The starting design was a nanobody (VHH) set against a helical stretch of a Gluconobacter protein containing a signal transduction histidine kinase dimerisation/phosphoacceptor domain.

Target: MPESSNSSPSVSATAPARRRSQDSGTFRHDLRNALAPALLCADILSTHSDEAVQQNAQTIIDALENALKLLKNSTSSR

Starting nanobody: QVQLQESGGGLVQAGGSLRLSCVASGRNFSLDSTVWFRQAPGKERKFVAAIYDVLILYAESVKGRFTISRDNAKNTVHLQMNSLKPEDTAVYYCHSRQLEDIKRYWGKGTQVTVSS

Structure prediction before any mutation:
Amino acid sequence: MPESSNSSPSVSATAPARRRSQDSGTFRHDLRNALAPALLCADILSTHSDEAVQQNAQTIIDALENALKLLKNSTSSR
Amino acid sequence: QVQLQESGGGLVQAGGSLRLSCVASGRNFSLDSTVWFRQAPGKERKFVAAIYDVLILYAESVKGRFTISRDNAKNTVHLQMNSLKPEDTAVYYCHSRQLEDIKRYWGKGTQVTVSS
Repeated sequence: MPESSNSSPSVSATAPARRRSQDSGTFRHDLRNALAPALLCADILSTHSDEAVQQNAQTIIDALENALKLLKNSTSSR
Repeated sequence: QVQLQESGGGLVQAGGSLRLSCVASGRNFSLDSTVWFRQAPGKERKFVAAIYDVLILYAESVKGRFTISRDNAKNTVHLQMNSLKPEDTAVYYCHSRQLEDIKRYWGKGTQVTVSS
């Protein structure tokens, strides 16, 4: 299912978009910092007295750790 | 090996003050994301205070009495505990995450005992 119109003219871009390790490093840093407070809160919740809250917190921790691993691997494997 | 080391615990009378410190041993270890927990005998470990960058959180039971802070120059996190009560008696643990290696690190704990 196309979501955009086919109104794009055939006009060539004069310069390709840049992909730099500098941009990749800034993105990694910013994304890691964005995820960090969520992981902090999940670590806190993992010691909650309610067992259901503890289990949910652990699921969140696992998901966030996996996201951080993907981030680490995607930038270092190039 | 990286280890967290707590210090500053001890025996104090109710109403007194203690200052806990958490120092990381190891090169390039960050305390940017640090949480203090405590565990009283026979009870589960409970959250006390946390710091990440400018974000600071406190358990309701310690708000206004405890202050968490970070000394970036010394890579040390402190927990200033004022107006201590017997219910604050516990082993206090420093917890930190290294976001680059994604691992959790715990100290061995420091005992705080508040006598009435």

All structures and outcomes here were predicted by a model, and none was measured. Numbering runs sequentially along each chain, with no antibody scheme.

The nanobody's CDR1, CDR2 and framework covered a largely hydrophobic strip of the target, from Ala36 and Pro37 through Leu40 to Ile44 and Thr47. CDR3 reached target Leu39, Leu68 and nearby charges, forming salt bridges to Arg32, Asp43 and Glu65. Each trial made substitutions in the parent sequence, the leading design at that point, and was compared with it.

## Trial 1

The substitutions p.Ala50Asn and p.Ile102Thr replaced a CDR2 alanine resting on target Leu40 and a CDR3 isoleucine lying against target Glu65, Leu68 and Lys69. Predicted affinity fell sharply. Asn50 made no lasting contact, and Thr102 kept only Leu68. Polar groups probably suited these greasy spots poorly.

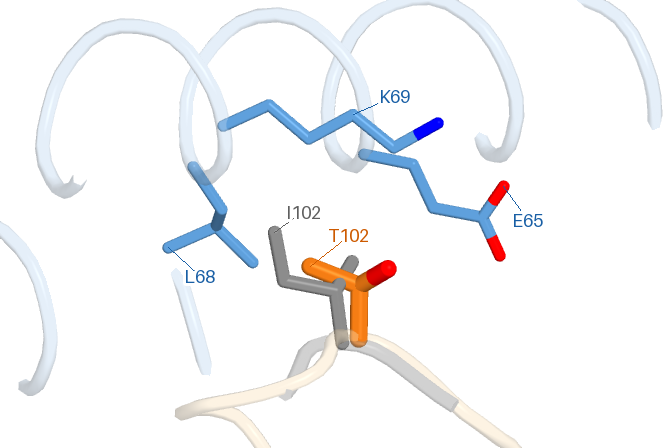
The substitution p.Ile102Thr beside target Glu65, Leu68 and Lys69, with the old side chain gray, the new one orange and target residues blue. Dashes in these pictures mark polar contacts in a single prediction; some don't hold up in repeat predictions, and the text doesn't count them.

## Trial 2

In CDR2, p.Ala50Phe enlarged the residue on target Leu40, while p.Leu57Arg replaced one grazing target Cys41 and Ile44. By the model, this design was less likely to bind. Phe50 met Ile44 instead of Leu40, and Arg57 found no stable partner. The ring may have been too bulky.

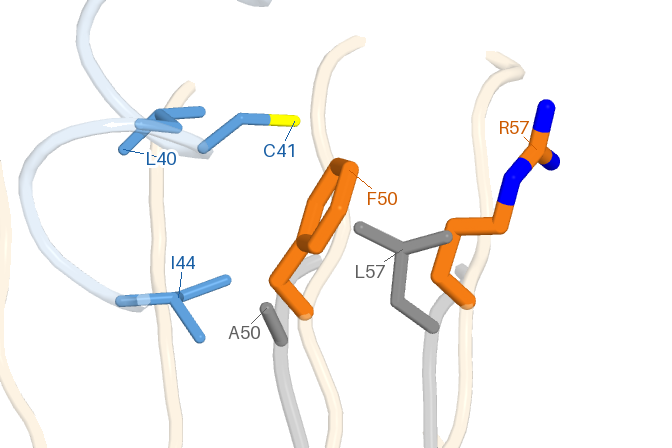
The substitutions p.Ala50Phe and p.Leu57Arg near target Leu40, Cys41 and Ile44.

## Trial 3

Here p.Leu57Val shortened that same grazing leucine, and p.Leu99Asp replaced a CDR3 leucine touching target Arg32 and Ala36. A large drop in predicted affinity followed. Val57 fell out of contact, and Asp99 only brushed Arg32. A nearby opposite charge apparently could not make up for lost hydrophobic contact.

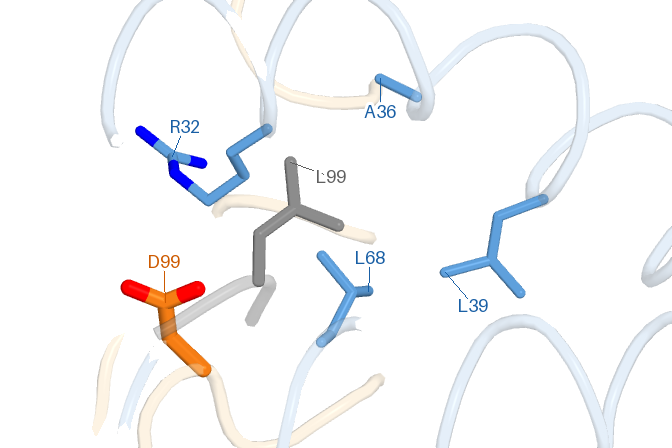
The substitution p.Leu99Asp with target Arg32, Ala36, Leu39 and Leu68.

## Trial 4

In CDR3, p.Glu100Ala removed a salt bridge to target Arg32, and p.Asp101Glu lengthened an acid that scarcely reached target Lys72. Predicted affinity rose, and both substitutions entered the parent sequence. Ala100 rested against Arg32, while Glu101 formed a salt bridge with Lys72, plausibly thanks to its extra methylene. Binder Leu55 also settled onto target Pro37 and Leu40.

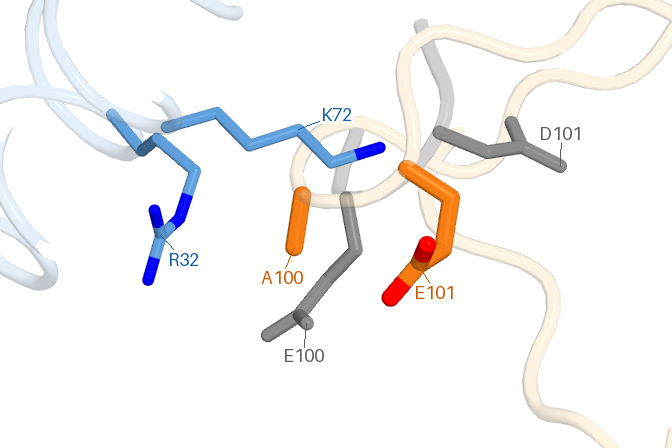
The substitutions p.Glu100Ala and p.Asp101Glu with target Arg32 and Lys72.

## Trial 5

The pair p.Val35Glu and p.Ile102Gly changed a CDR1 valine skimming target Leu40, Asp43 and Ile44, and the isoleucine now against target Leu68, Lys69 and Lys72. The model judged binding less likely. Glu35 sat beside the like-charged Asp43, and Gly102 lost its hold. Repulsion, lost packing or both could account for this.

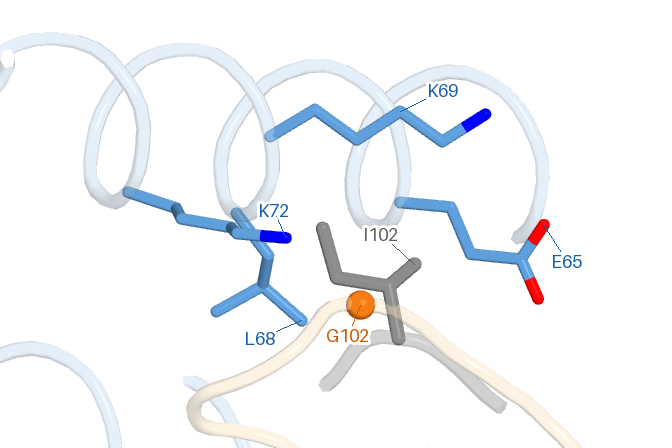
The substitution p.Ile102Gly with target Glu65, Leu68, Lys69 and Lys72.

## Trial 6

In CDR2, p.Tyr52Trp replaced a tyrosine that hydrogen-bonded to target Asn33 and touched Ala36, while p.Asp53Lys changed a residue without a regular partner. Predicted affinity held about level, so the parent sequence stayed. Trp52 covered Asn33, Ala36 and Pro37, and Lys53 grazed Asn33. Broader packing may have offset the missing hydrogen bond.

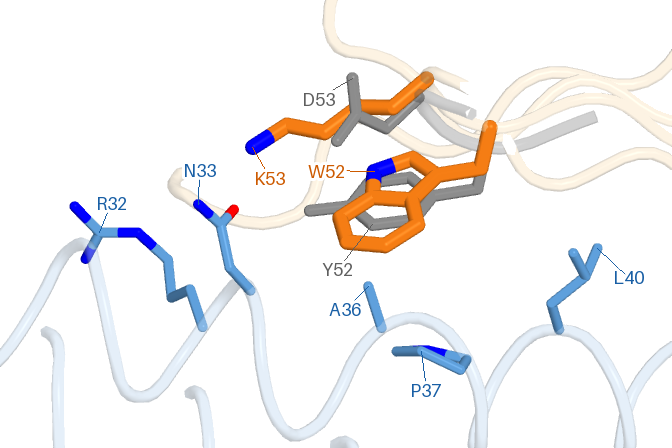
The substitutions p.Tyr52Trp and p.Asp53Lys with target Arg32, Asn33, Ala36, Pro37 and Leu40.

## Trial 7

Next, p.Leu99Val and p.Ile102Val trimmed the residues lying on target Ala36 and on target Leu68, Lys69 and Lys72, respectively. The design was about as likely to bind, by the model, and was not adopted. Val99 touched Ala36 and Leu68; Val102 touched Glu65, Leu68 and Lys69. Smaller hydrophobes seemingly sufficed.

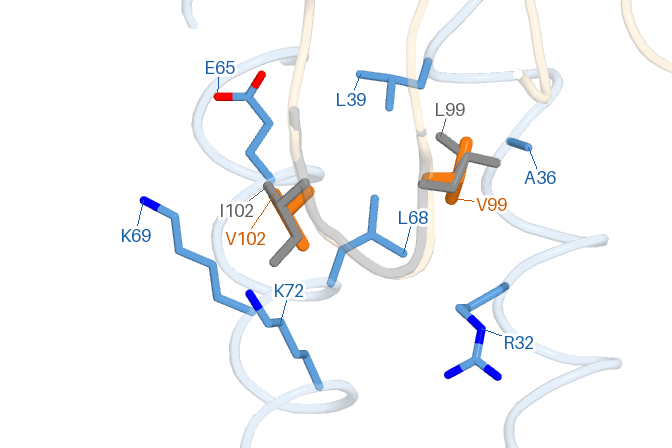
The substitutions p.Leu99Val and p.Ile102Val with target Arg32, Ala36, Leu39, Glu65, Leu68, Lys69 and Lys72.

## Trial 8

This trial combined p.Thr34Ile, p.Val35Leu, p.Ala50Glu and p.Leu57Phe. Thr34 and Val35 had skimmed the target around Leu40, Ala50 had touched Leu40 and Ile44, and Leu57 had touched Ile44. Predicted affinity fell. Phe57 spread across target Leu40, Cys41 and Ile44, and Leu35 met Asp43, but Ile34 lost contact. Glu50 brought negative charge near target Asp43, a plausible cost.

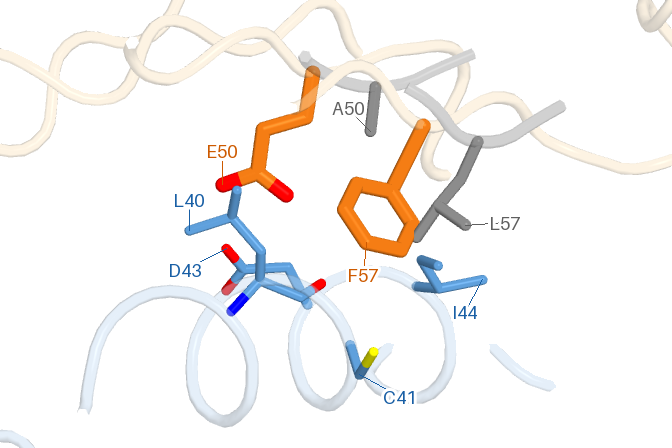
The substitutions p.Leu57Phe and p.Ala50Glu with target Leu40, Cys41, Asp43 and Ile44.

## Trial 9

With p.Arg97Lys, p.Ile102Val returned. Binder Arg97 had lain against target Leu39 and bridged Asp43 and Glu65, while Ile102 had covered target Leu68, Lys69 and Lys72. Binding became less likely in the model. Lys97 kept the same partners, and Val102 traded Lys72 for Glu65, so the contacts explain little. Arginine's broad guanidinium group may span two acids better than lysine's amine.

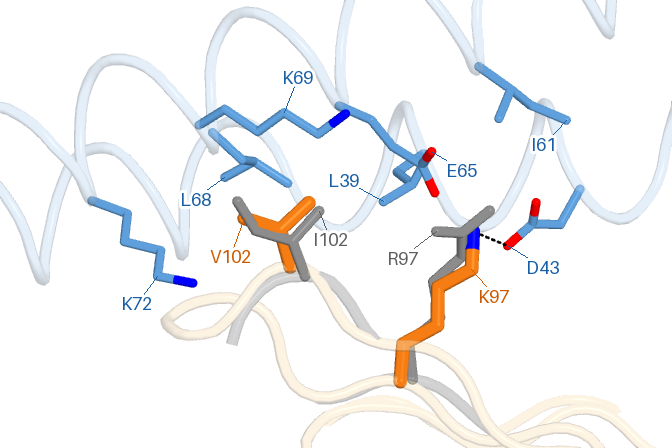
The substitutions p.Ile102Val and p.Arg97Lys with target Leu39, Asp43, Ile61, Glu65, Leu68, Lys69 and Lys72.

## Trial 10

Here p.Leu57Arg, at a leucine touching target Ile44, accompanied p.Ile102Val, at the isoleucine on target Leu68, Lys69 and Lys72. Predicted affinity rose, and both joined the parent sequence. Arg57 kept Ile44, Val102 added Glu65 to the existing contacts, and the backbone of binder Glu101 hydrogen-bonded to Lys72. CDR3 may have seated more closely, though neither substitution was tested alone.

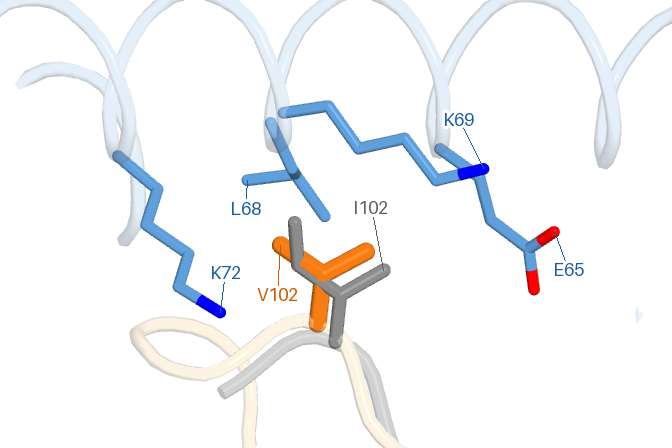
The substitution p.Ile102Val with target Glu65, Leu68, Lys69 and Lys72.

## Trial 11

The substitutions were p.Val35Tyr, p.Ala50Tyr, p.Leu55Thr and p.Arg97His. Val35 had grazed target Leu40 and Asp43, Ala50 had touched Leu40 and Ile44, Leu55 had covered Pro37 and Leu40, and Arg97 had bridged Asp43 and Glu65. The result was far less likely to bind, by the model. Tyr35 hydrogen-bonded to Asp43, but Tyr50 lost Ile44, Thr55 disengaged, and His97 offered hydrogen bonds in place of salt bridges. Framework contacts with target Thr47 also vanished, perhaps because the added rings displaced the binder.

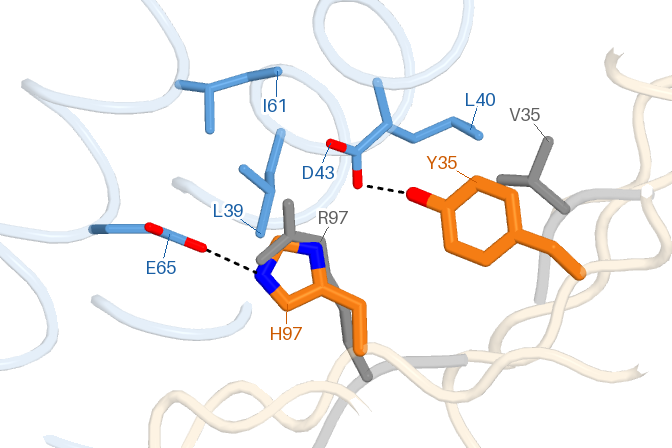
The substitutions p.Arg97His and p.Val35Tyr with target Leu39, Leu40, Asp43, Ile61 and Glu65.

## Trial 12

The reversion p.Ala100Glu, at the residue against target Arg32, came with p.Arg104Thr, which removed a salt bridge to target Glu65. Predicted affinity hardly moved, and the parent sequence stood. Glu100 touched Arg32 without regaining its salt bridge, and Thr104 only brushed Glu65. Binder Arg104 therefore seemed dispensable.

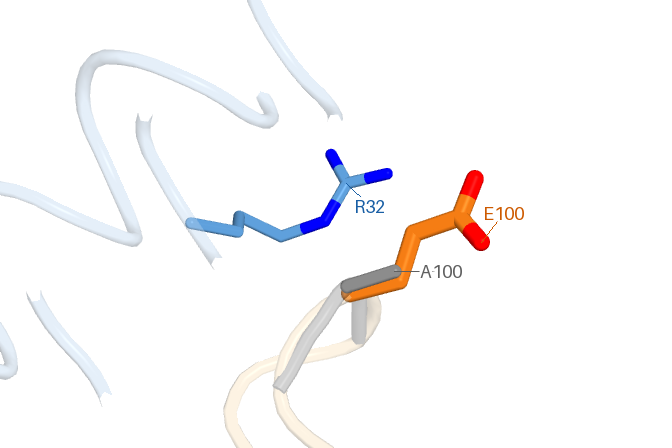
The substitution p.Ala100Glu beside target Arg32.

## Trial 13

Together, p.Leu55Glu and p.Arg97Lys altered the leucine on target Pro37 and Leu40 and the arginine between target Asp43 and Glu65. Predicted affinity fell steeply. Lys97 retained both salt bridges, but Glu55 made no lasting contact. Stripping hydrophobic cover from the target probably added to any cost of lysine.

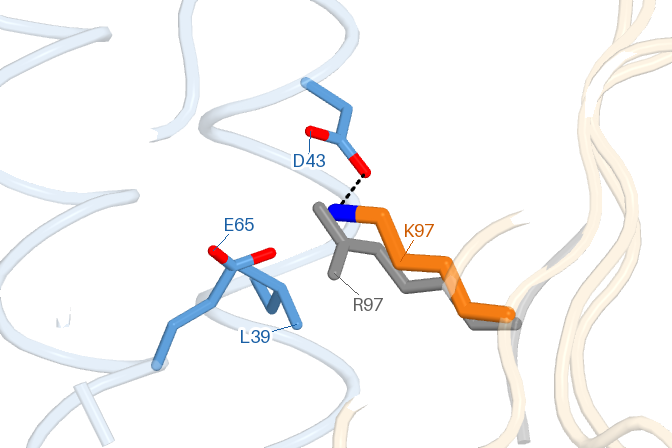
The substitution p.Arg97Lys with target Leu39, Asp43 and Glu65, the old binder laid onto the new pose.

## Trial 14

This time p.Arg97Lys, again at the arginine bridging both acids, was paired with p.Ala50Pro, at the alanine on target Leu40 and Ile44. The model found binding much less likely. Pro50 kept its contacts, but Lys97 lost Glu65, binder Tyr52 lost its hydrogen bond to target Asn33, and binder Leu55 left Pro37. Proline may have distorted CDR2.

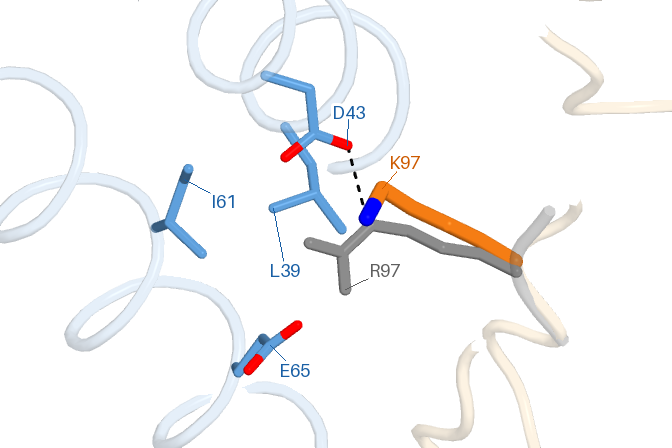
The substitution p.Arg97Lys with target Leu39, Asp43, Ile61 and Glu65.

## Trial 15

The substitution p.Val35Arg replaced the valine skimming target Leu40 and Asp43, and p.Ala100Gln replaced the alanine against target Arg32. Predicted affinity dropped heavily. Gln100 kept Arg32, while Arg35 touched Asp43 without forming a salt bridge. Binder Ala50 lost both Leu40 and Ile44, suggesting that the long arginine crowded the interface.

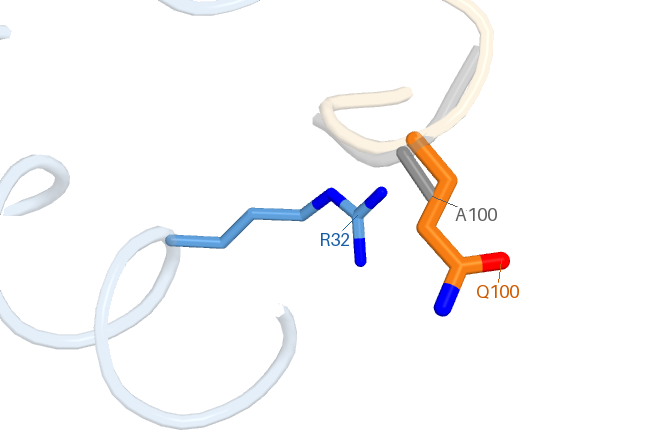
The substitution p.Ala100Gln beside target Arg32.

## Trial 16

In CDR3, p.Ala100Trp and p.Val102Leu enlarged the residues on target Arg32 and on target Glu65, Leu68, Lys69 and Lys72. By the model, the chance of binding declined. Trp100 reached Arg28, Arg32, Leu71 and Lys72, but Leu102 lost Glu65, and binder Glu101 lost both bonds to Lys72. The new surface apparently did not repay those losses.

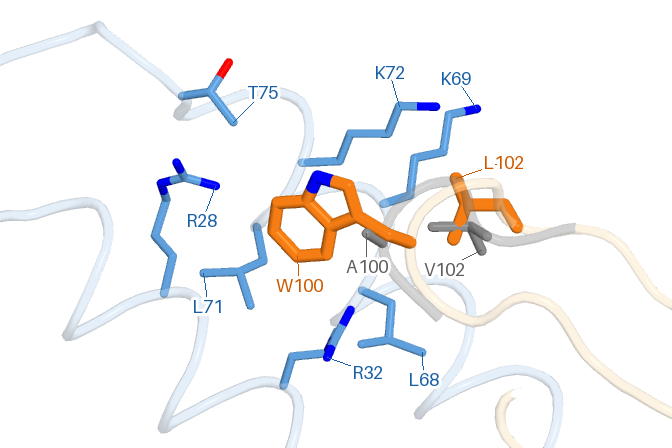
The substitutions p.Val102Leu and p.Ala100Trp with target Arg28, Arg32, Leu68, Lys69, Leu71, Lys72 and Thr75.

## Trial 17

Here p.Tyr52Trp and p.Asp53Lys returned alongside p.Ser33Ile and p.Gln98Asp. Binder Ser33 had grazed target Leu40, Tyr52 had hydrogen-bonded to Asn33 and touched Ala36, Pro37 and Leu40, and Asp53 and Gln98 had lacked regular partners. Predicted affinity rose, and all four entered the parent sequence. Ile33 nestled against target Ala36, Leu39 and Leu40, Trp52 covered Asn33, Ala36 and Pro37, and Lys53 hydrogen-bonded to Asn33. Asp98 stayed clear of the target. Since the CDR2 pair had been neutral in an earlier parent sequence, Ile33 is a plausible contributor, though it was not isolated.

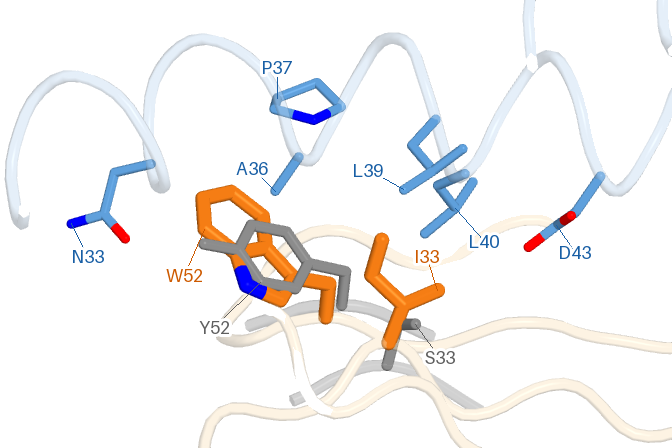
The substitutions p.Tyr52Trp and p.Ser33Ile with target Asn33, Ala36, Pro37, Leu39, Leu40 and Asp43.

## Trial 18

This trial combined p.Ile33Leu, p.Trp52Val, p.Arg97Tyr and p.Glu101Met. Ile33 and Trp52 had covered the target from Asn33 to Leu40, Arg97 had bridged Asp43 and Glu65, and Glu101 had held Lys72. The design was far less likely to bind, by the model. Leu33 lost Ala36, Val52 touched only Ala36 and Leu40, Tyr97 hydrogen-bonded to Glu65, and Met101 merely leaned on Lys72. Losing the salt bridges at both CDR3 positions probably mattered.

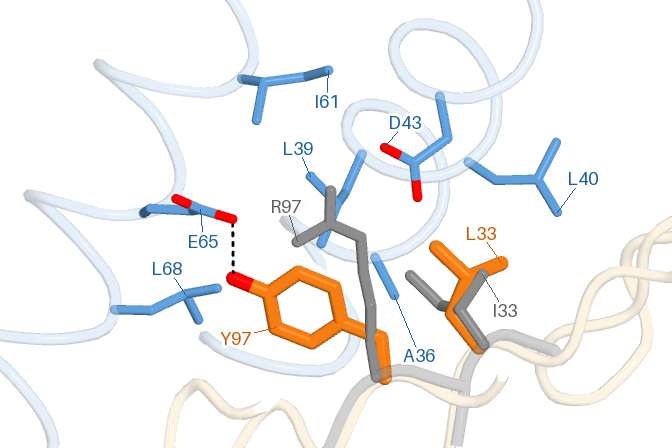
The substitutions p.Arg97Tyr and p.Ile33Leu with target Ala36, Leu39, Leu40, Asp43, Ile61, Glu65 and Leu68.

## What the target wants

The best design came from trial 17, with a confidently modelled interface and predicted affinity far above the start. It carried p.Ser33Ile, p.Tyr52Trp, p.Asp53Lys, p.Leu57Arg, p.Gln98Asp, p.Glu100Ala, p.Asp101Glu and p.Ile102Val.

Final nanobody: QVQLQESGGGLVQAGGSLRLSCVASGRNFSLDITVWFRQAPGKERKFVAAIWKVLIRYAESVKGRFTISRDNAKNTVHLQMNSLKPEDTAVYYCHSRDLAEVKRYWGKGTQVTVSS

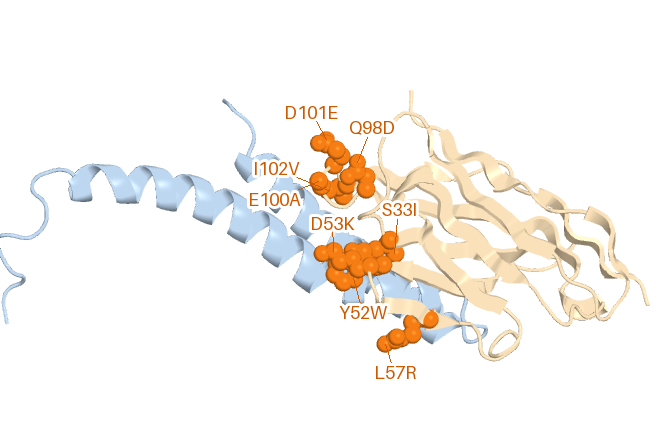
The final complex, with the target pale blue, the binder pale orange and side chains that differ from the start as orange spheres.

The predictions favored hydrophobic cover for target Ala36, Pro37, Leu39 and Leu40, supplied by binder Ile33, a small Ala50, an aromatic residue at 52 and Leu55. Binder Arg57 lay along target Leu40 and Ile44, while the unchanged framework residues Phe37, Glu44, Lys46 and Phe47 held target Ile44, Thr47 and Gln54 between them. In CDR3, the model preferred arginine at 97 for target Asp43 and Glu65, glutamate at 101 for Lys72, and a compact branched hydrophobe at 102 against Leu68. Salt bridges from binder positions 100 and 104 appeared optional.

Every design that replaced binder Val35, Ala50, Leu55 or Arg97 fell in predicted affinity, although always alongside other substitutions. The predictions thus argue against added bulk at 35 and 50, acids near target Asp43, polar replacements for Leu55, Leu99 or the hydrophobe at 102, and even the conservative exchange of Arg97 for lysine.